# Substitutions in a minibinder against Cas2

The starting design is a 93-residue helical minibinder that lays its first two helices across strands of the CRISPR-associated endoribonuclease Cas2 from the Terrabacteria group. All structures and binding effects here are inferred by computation, not observed.

Target sequence: MRYLLIYDITHDGTRSKVADVCLDYGLNRIQYSAFLGELSPAHQRELLLKVHQRLGKHGANIQLFPLDEKAWVGRKSIEREERQNNE

Starting design: MKELFKEVMQEMLGILQHAAEAIAKMKDPRAKLRATQALVKVLQLLLRVIRREIKAGEDLEFWENLYKKYDDLYKEMKAALAAQEAKVAALES

A model of the two together, with the target as the first chain:
Amino acid sequence: MRYLLIYDITHDGTRSKVADVCLDYGLNRIQYSAFLGELSPAHQRELLLKVHQRLGKHGANIQLFPLDEKAWVGRKSIEREERQNNE
Amino acid sequence: MKELFKEVMQEMLGILQHAAEAIAKMKDPRAKLRATQALVKVLQLLLRVIRREIKAGEDLEFWENLYKKYDDLYKEMKAALAAQEAKVAALES
């Protein structure tokens, strides 16, 4: 299945770690905050677990879309606030 | 790669427009609230991504046009969110 991973991560070091995980799983960077590529069901789950671990306490909005007709229903997300702000 | 990203973002707009239509048909008030909230947050993310493309200065007509379409959907969903929040709050009070 082809997936789009797209994200907004505020902390630079954390953003680099997430990008490294994407590259480790064979995704190609298609934009500063966007990766595209094939993932098996097992690799998709492993990717999300490793990305979650790399975030530590830092805030992020990470969206993983299967690029097919069911993209919204099949979407996975990791969302975390870095501060108390509701910004 | 630039043309691929442009195509992906256009396809994503259609996907999110269809998602908005499906969310509008949801019957469960709390599920509809959560789905509306999720779509608003996704649109906020994508608008920031497109804004970065506009600041990069390449293909401005394409990105500015696409931004307006995403922003129109975002504003529609923000209004739907406010309405749904009030509805759920009334049920929980």

Binder helix 1 runs from target I30 and L36, past target F65, to target A71 and W72. Helix 2 returns alongside it, covering target W72, Q63 and I6 and forming salt bridges with target E79 and D8. Each round alters the template, meaning the best design so far. Residues belong to the binder unless marked as the target's.

## 1. L39->F and L45->V

Per the model, L39->F with L45->V probably impairs recognition of the target. In helix 2, F39 still rests against target W72, but V45 gives up target I6, Y7, D8 and Q63 for N61. The salt bridge from K41 to target E79 also disappears. Valine's shorter reach is a plausible cause, though neither substitution is isolated.

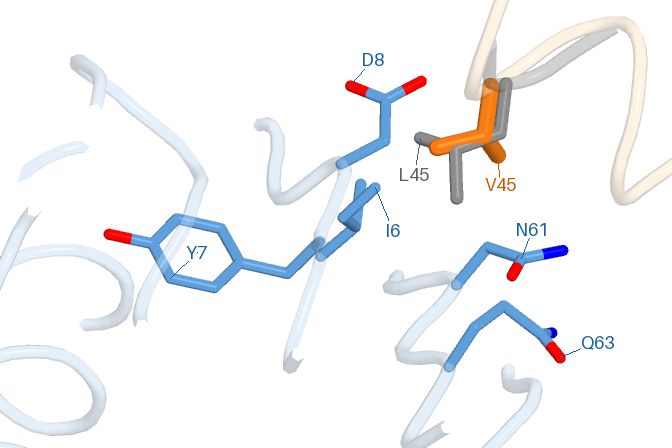
L45->V, with the old side chain gray, the new one orange, and target I6, Y7, D8, N61 and Q63 blue. Only one of the repeated predictions is pictured each time, with dashes for its possible hydrogen bonds; only those that persist from model to model count as bonds in the text.

## 2. E53->L

The E53->L variant is predicted to bind far less favorably than the template. E53, in helix 2, hydrogen-bonds to target Q31, which a leucine side chain cannot do. The variant has no reliable placement, so blaming that bond remains an inference.

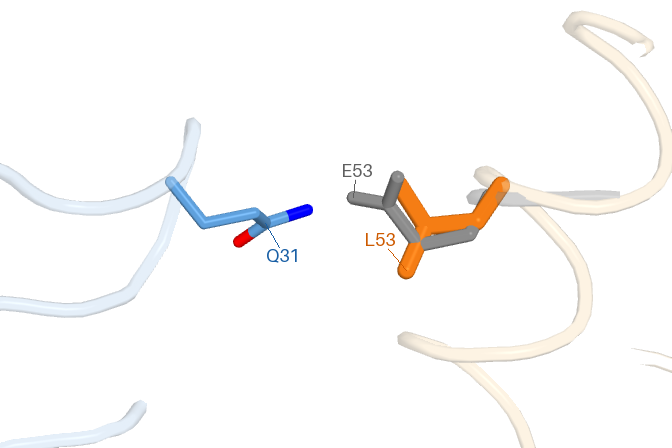
E53->L near target Q31, with the variant laid onto the template's pose.

## 3. A19->I and R48->V

Together, A19->I and R48->V strongly disfavor modelled binding. In the template, A19 of helix 1 meets target W72, and R48 of helix 2 pairs with target D8. Valine removes that charge and isoleucine may crowd the ring, but no dependable structure supports either explanation.

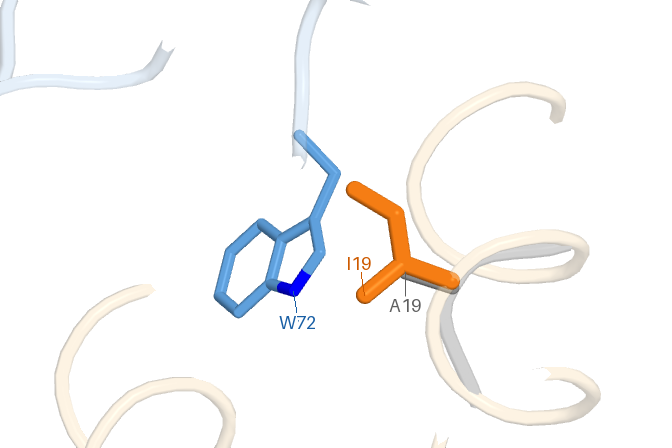
A19->I beside target W72, with the variant superposed on the template's pose.

## 4. M9->Y and E11->D

With M9->Y and E11->D, predicted association is disfavored relative to the template. In helix 1, M9 only grazes target I6, and E11 only grazes target R2. The variant's position is uncertain, and these marginal contacts do not explain the loss.

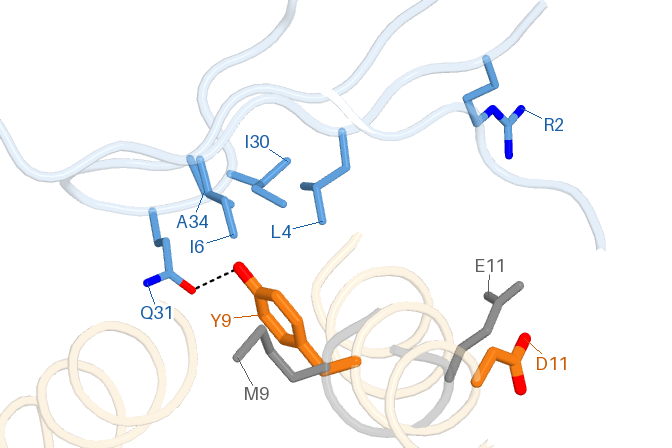
M9->Y and E11->D with target R2, L4, I6, I30, Q31 and A34.

## 5. A19->Q and R52->Q

The pair A19->Q and R52->Q hurts computed binding. Q19 stays against target W72, whereas Q52, in helix 2, loses arginine's hydrogen bond to target S33 and only skims target Y32 and S33. Glutamine may be too short here, despite new packing between E53 and target Q31, but either substitution could contribute.

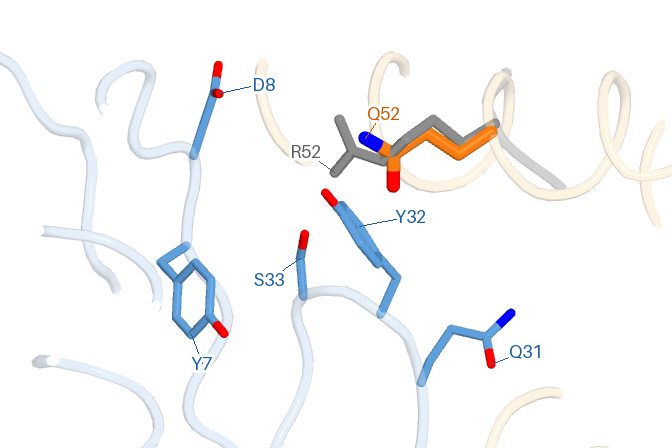
R52->Q among target Y7, D8, Q31, Y32 and S33.

## 6. L45->H

L45->H is a loser for predicted binding, by a wide margin. L45 lies across target I6, Y7, D8 and Q63, and the variant cannot be placed with confidence. A rigid, polar imidazole probably fits this strand surface poorly compared with leucine's aliphatic branches.

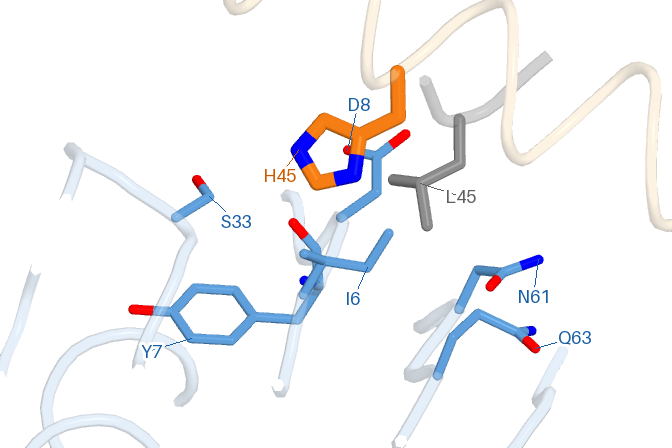
L45->H with target I6, Y7, D8, S33, N61 and Q63.

## 7. F5->Y

According to the model, F5->Y probably weakens recognition. F5, early in helix 1, nestles against target I30, Q31 and A34, of which tyrosine keeps only I30. The site appears to have little room for the added hydroxyl.

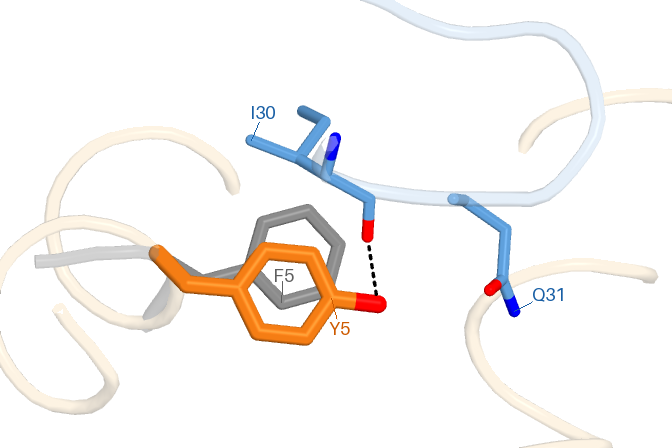
F5->Y near target I30 and Q31, with the template laid onto the variant's pose.

## 8. A19->Y and L39->H

The variant with A19->Y and L39->H is modelled to bind less favorably than the template. Both original residues touch target W72, and no trustworthy pose emerges after their replacement. Bulk at position 19, polarity at position 39, or both may disturb the nonpolar surroundings of the indole.

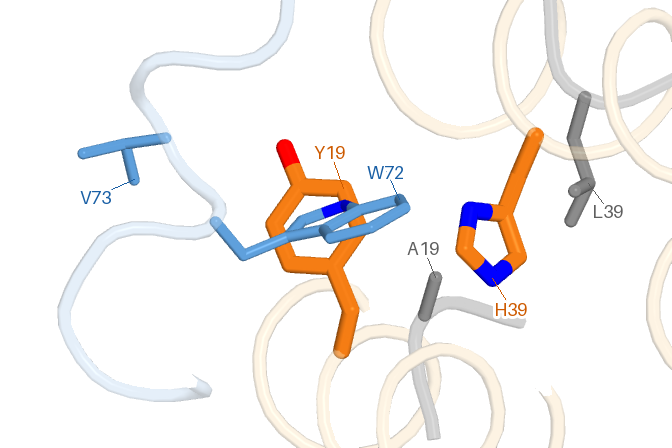
A19->Y and L39->H with target W72 and V73.

## 9. L39->V

L39->V has a roughly neutral influence on predicted binding and is not retained. Valine maintains the contact with target W72, while M12 gains one with target L4. A smaller aliphatic side chain seems sufficient at position 39.

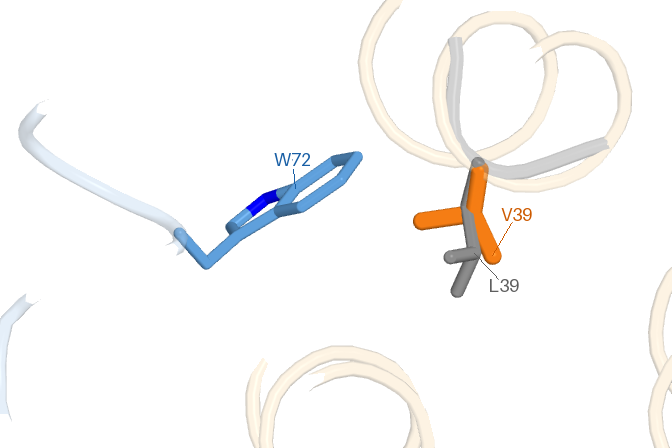
L39->V beside target W72.

## 10. I15->V and L39->M

For the binder carrying I15->V and L39->M, computed association is about on par with the template, which stays in place. In helix 1, I15 presses on target A71, whereas V15 only brushes target D68, A71 and W72. M39 preserves the contact with target W72. New packing of F5 on target I6 and E53 on target Q31 may offset the missing methyl group.

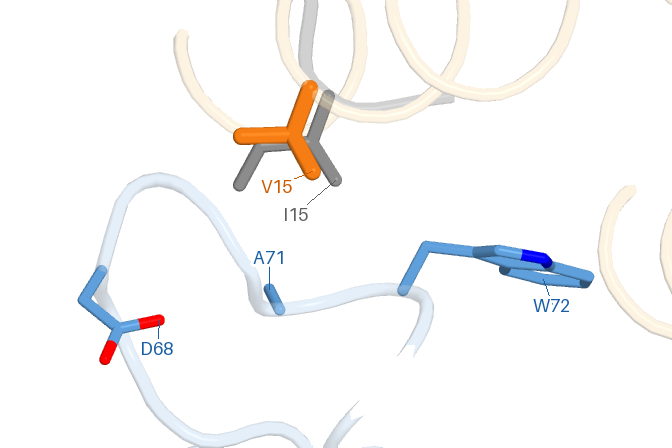
I15->V with target D68, A71 and W72.

## 11. L45->T and E53->N

Combining L45->T with E53->N hurts predicted binding. The variant lacks a well-defined pose. Threonine probably covers less of the patch around target I6 and Q63, and asparagine may fall short of target Q31, but their effects cannot be separated.

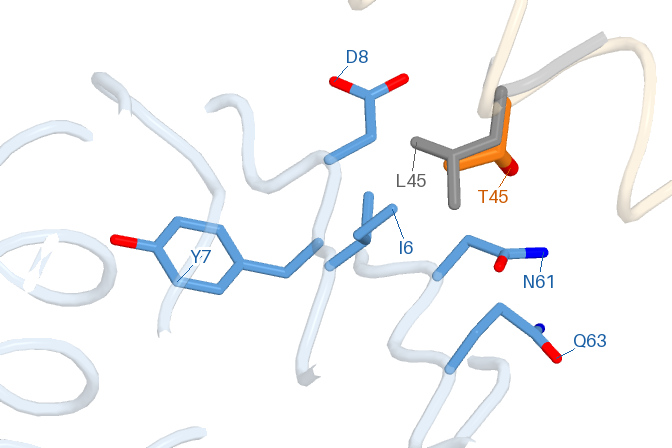
L45->T with target I6, Y7, D8, N61 and Q63.

## 12. F5->N

F5->N comes out a heavy loser for modelled binding. No reliable complex results, and a small polar amide presumably cannot replace the phenyl ring against target I30, Q31 and A34. Together with round 7, this suggests that the site prefers a large, fully nonpolar group.

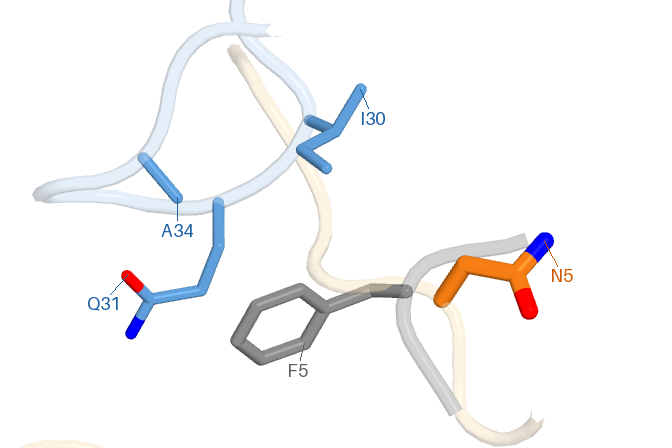
F5->N near target I30, Q31 and A34, with the variant laid onto the template's pose.

## 13. V49->A

Per the model, V49->A probably enhances recognition, and the variant becomes the template. V49, in helix 2, lightly touches target I6 and Q31, while alanine keeps only a glancing contact with target I6. Less bulk may help the helix settle, and alanine favors helices more than valine does, but the contacts alone do not explain the gain.

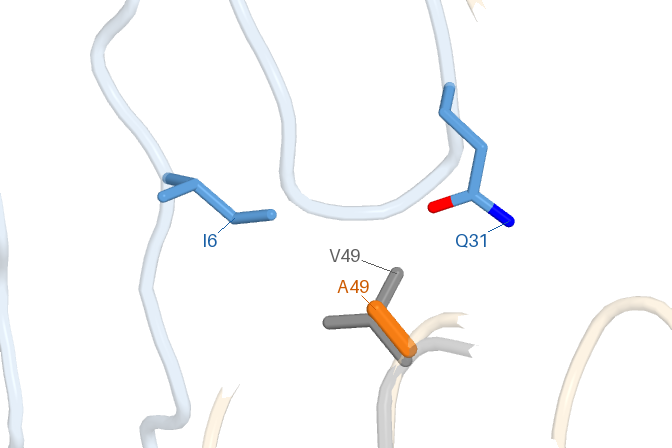
V49->A with target I6 and Q31.

## 14. M1->W and L46->K

The variant with M1->W and L46->K is computed to bind far less favorably than the template. The N-terminal M1 makes only slight contact with target I30, whereas L46, in helix 2, sits against target I6. Burying lysine's charge there is a likely penalty, although the pose is uncertain and the bulky tryptophan may share responsibility.

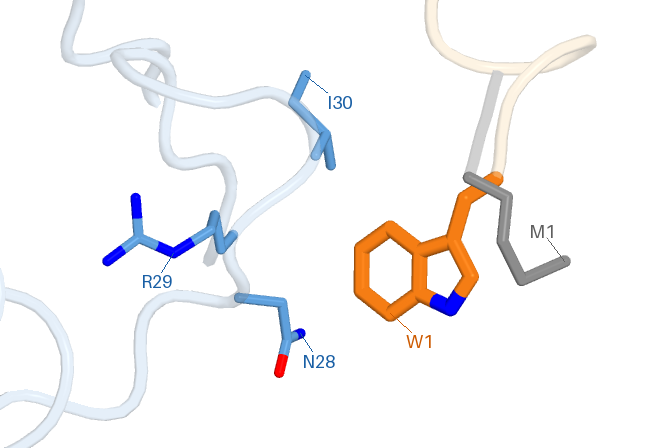
M1->W near target N28, R29 and I30, with the variant superposed on the template's pose.

## 15. M1->S and R48->K

M1->S and R48->K jointly favor predicted binding, and both are carried forward. S1 remains peripheral, skimming target R29 and I30. K48 preserves arginine's salt bridge with target D8 and also packs against that residue. Lysine may fit there more closely, but the gain can be assigned only to the pair.

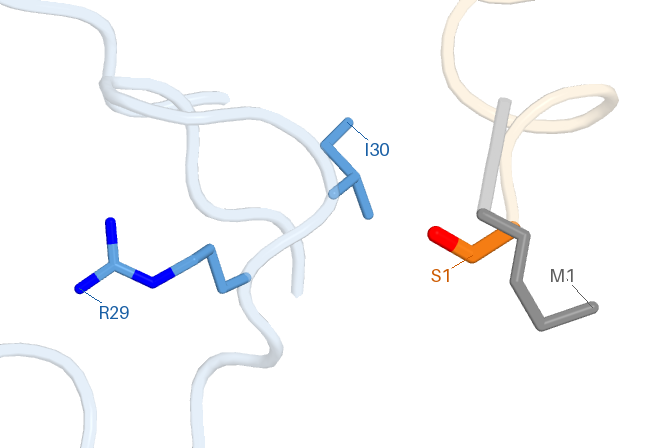
M1->S with target R29 and I30.

## 16. A35->E

With A35->E, modelled association is favored over the template, so the substitution is kept. A35, in helix 2, scarcely reaches target W72, whereas glutamate forms a hydrogen bond with it. A carboxylate can accept a bond from the indole NH, which plausibly explains the benefit. Binder L4 also gains contact with target I30.

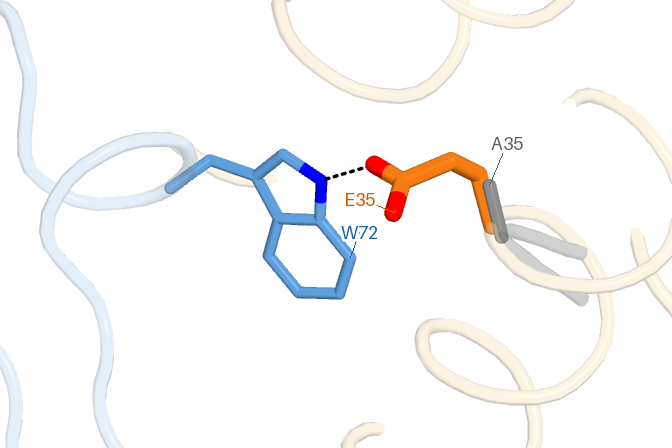
A35->E beside target W72.

## 17. M12->L and E64->K

M12->L with E64->K neither helps nor hurts predicted binding appreciably, and the template stands. In helix 1, L12 keeps methionine's contact with target F65 but loses target L4, while V8 picks up target L67, perhaps in compensation. Position 64, in helix 3, has no persistent target contact with either charge.

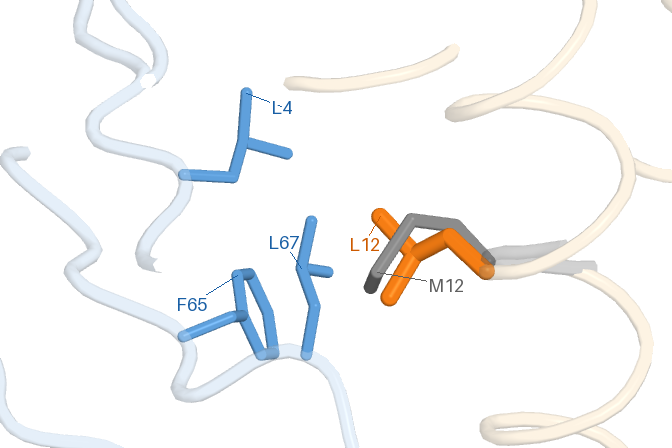
M12->L with target L4, F65 and L67.

## 18. A38->G

A38->G is about neutral for computed binding and is not adopted. Removing this helix 2 methyl group reduces packing on target W72 to faint contact with target W72 and R75, and K41 loses its salt bridge with target E79. New contacts from V42 to target R75 and from L45 to target N61 may balance these losses.

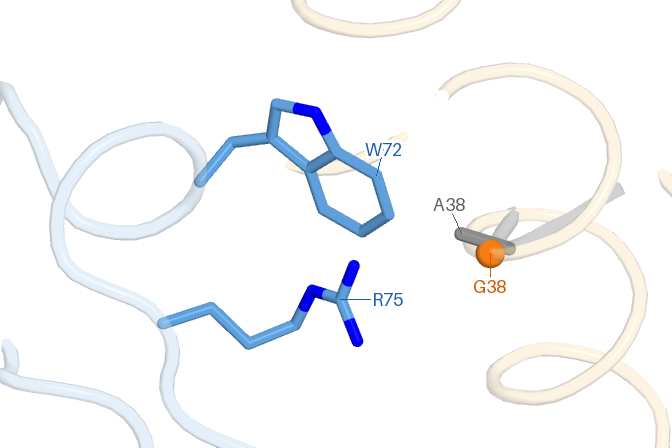
A38->G with target W72 and R75.

## Final design and target preferences

The best design carries M1->S, A35->E, R48->K and V49->A, and is predicted to bind far better than the starting design, with a confidently modelled interface.

Final sequence: SKELFKEVMQEMLGILQHAAEAIAKMKDPRAKLRETQALVKVLQLLLKAIRREIKAGEDLEFWENLYKKYDDLYKEMKAALAAQEAKVAALES

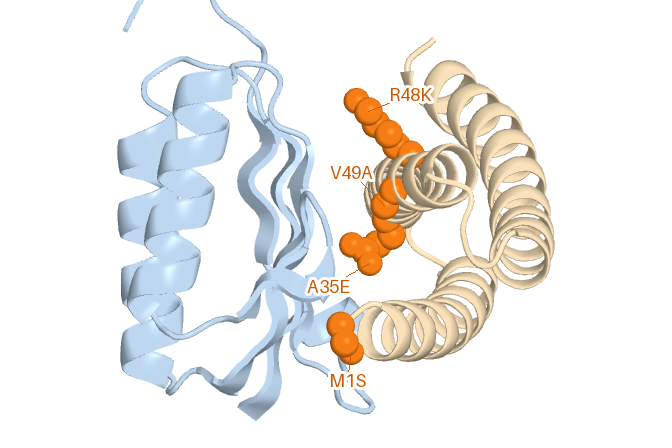
The final complex, with the target pale blue, the binder pale orange, and side chains that differ from the start as orange spheres.

The predictions favor a nonpolar core over the target's strands: phenylalanine at position 5 against target I30, Q31 and A34, leucines at 45 and 46 over target I6, and a small alanine at 49. Target W72 is surrounded by binder L16, A19, I23, A38, L39 and V42. There is some latitude, as variants with valine or methionine at 39, valine at 15, leucine at 12 or glycine at 38 fare about as well as their templates.

Around this core, the predictions favor matched polar partners: E35 for target W72, E53 for target Q31, and a positive charge at 48 for target D8. They argue against tyrosine or asparagine at 5, histidine at 45 and leucine at 53. Less certainly, since the evidence comes from paired substitutions, they also discourage enlarging A19, shortening L45 or R52, placing a ring at 39, adding a charge at 46 or removing the one at 48.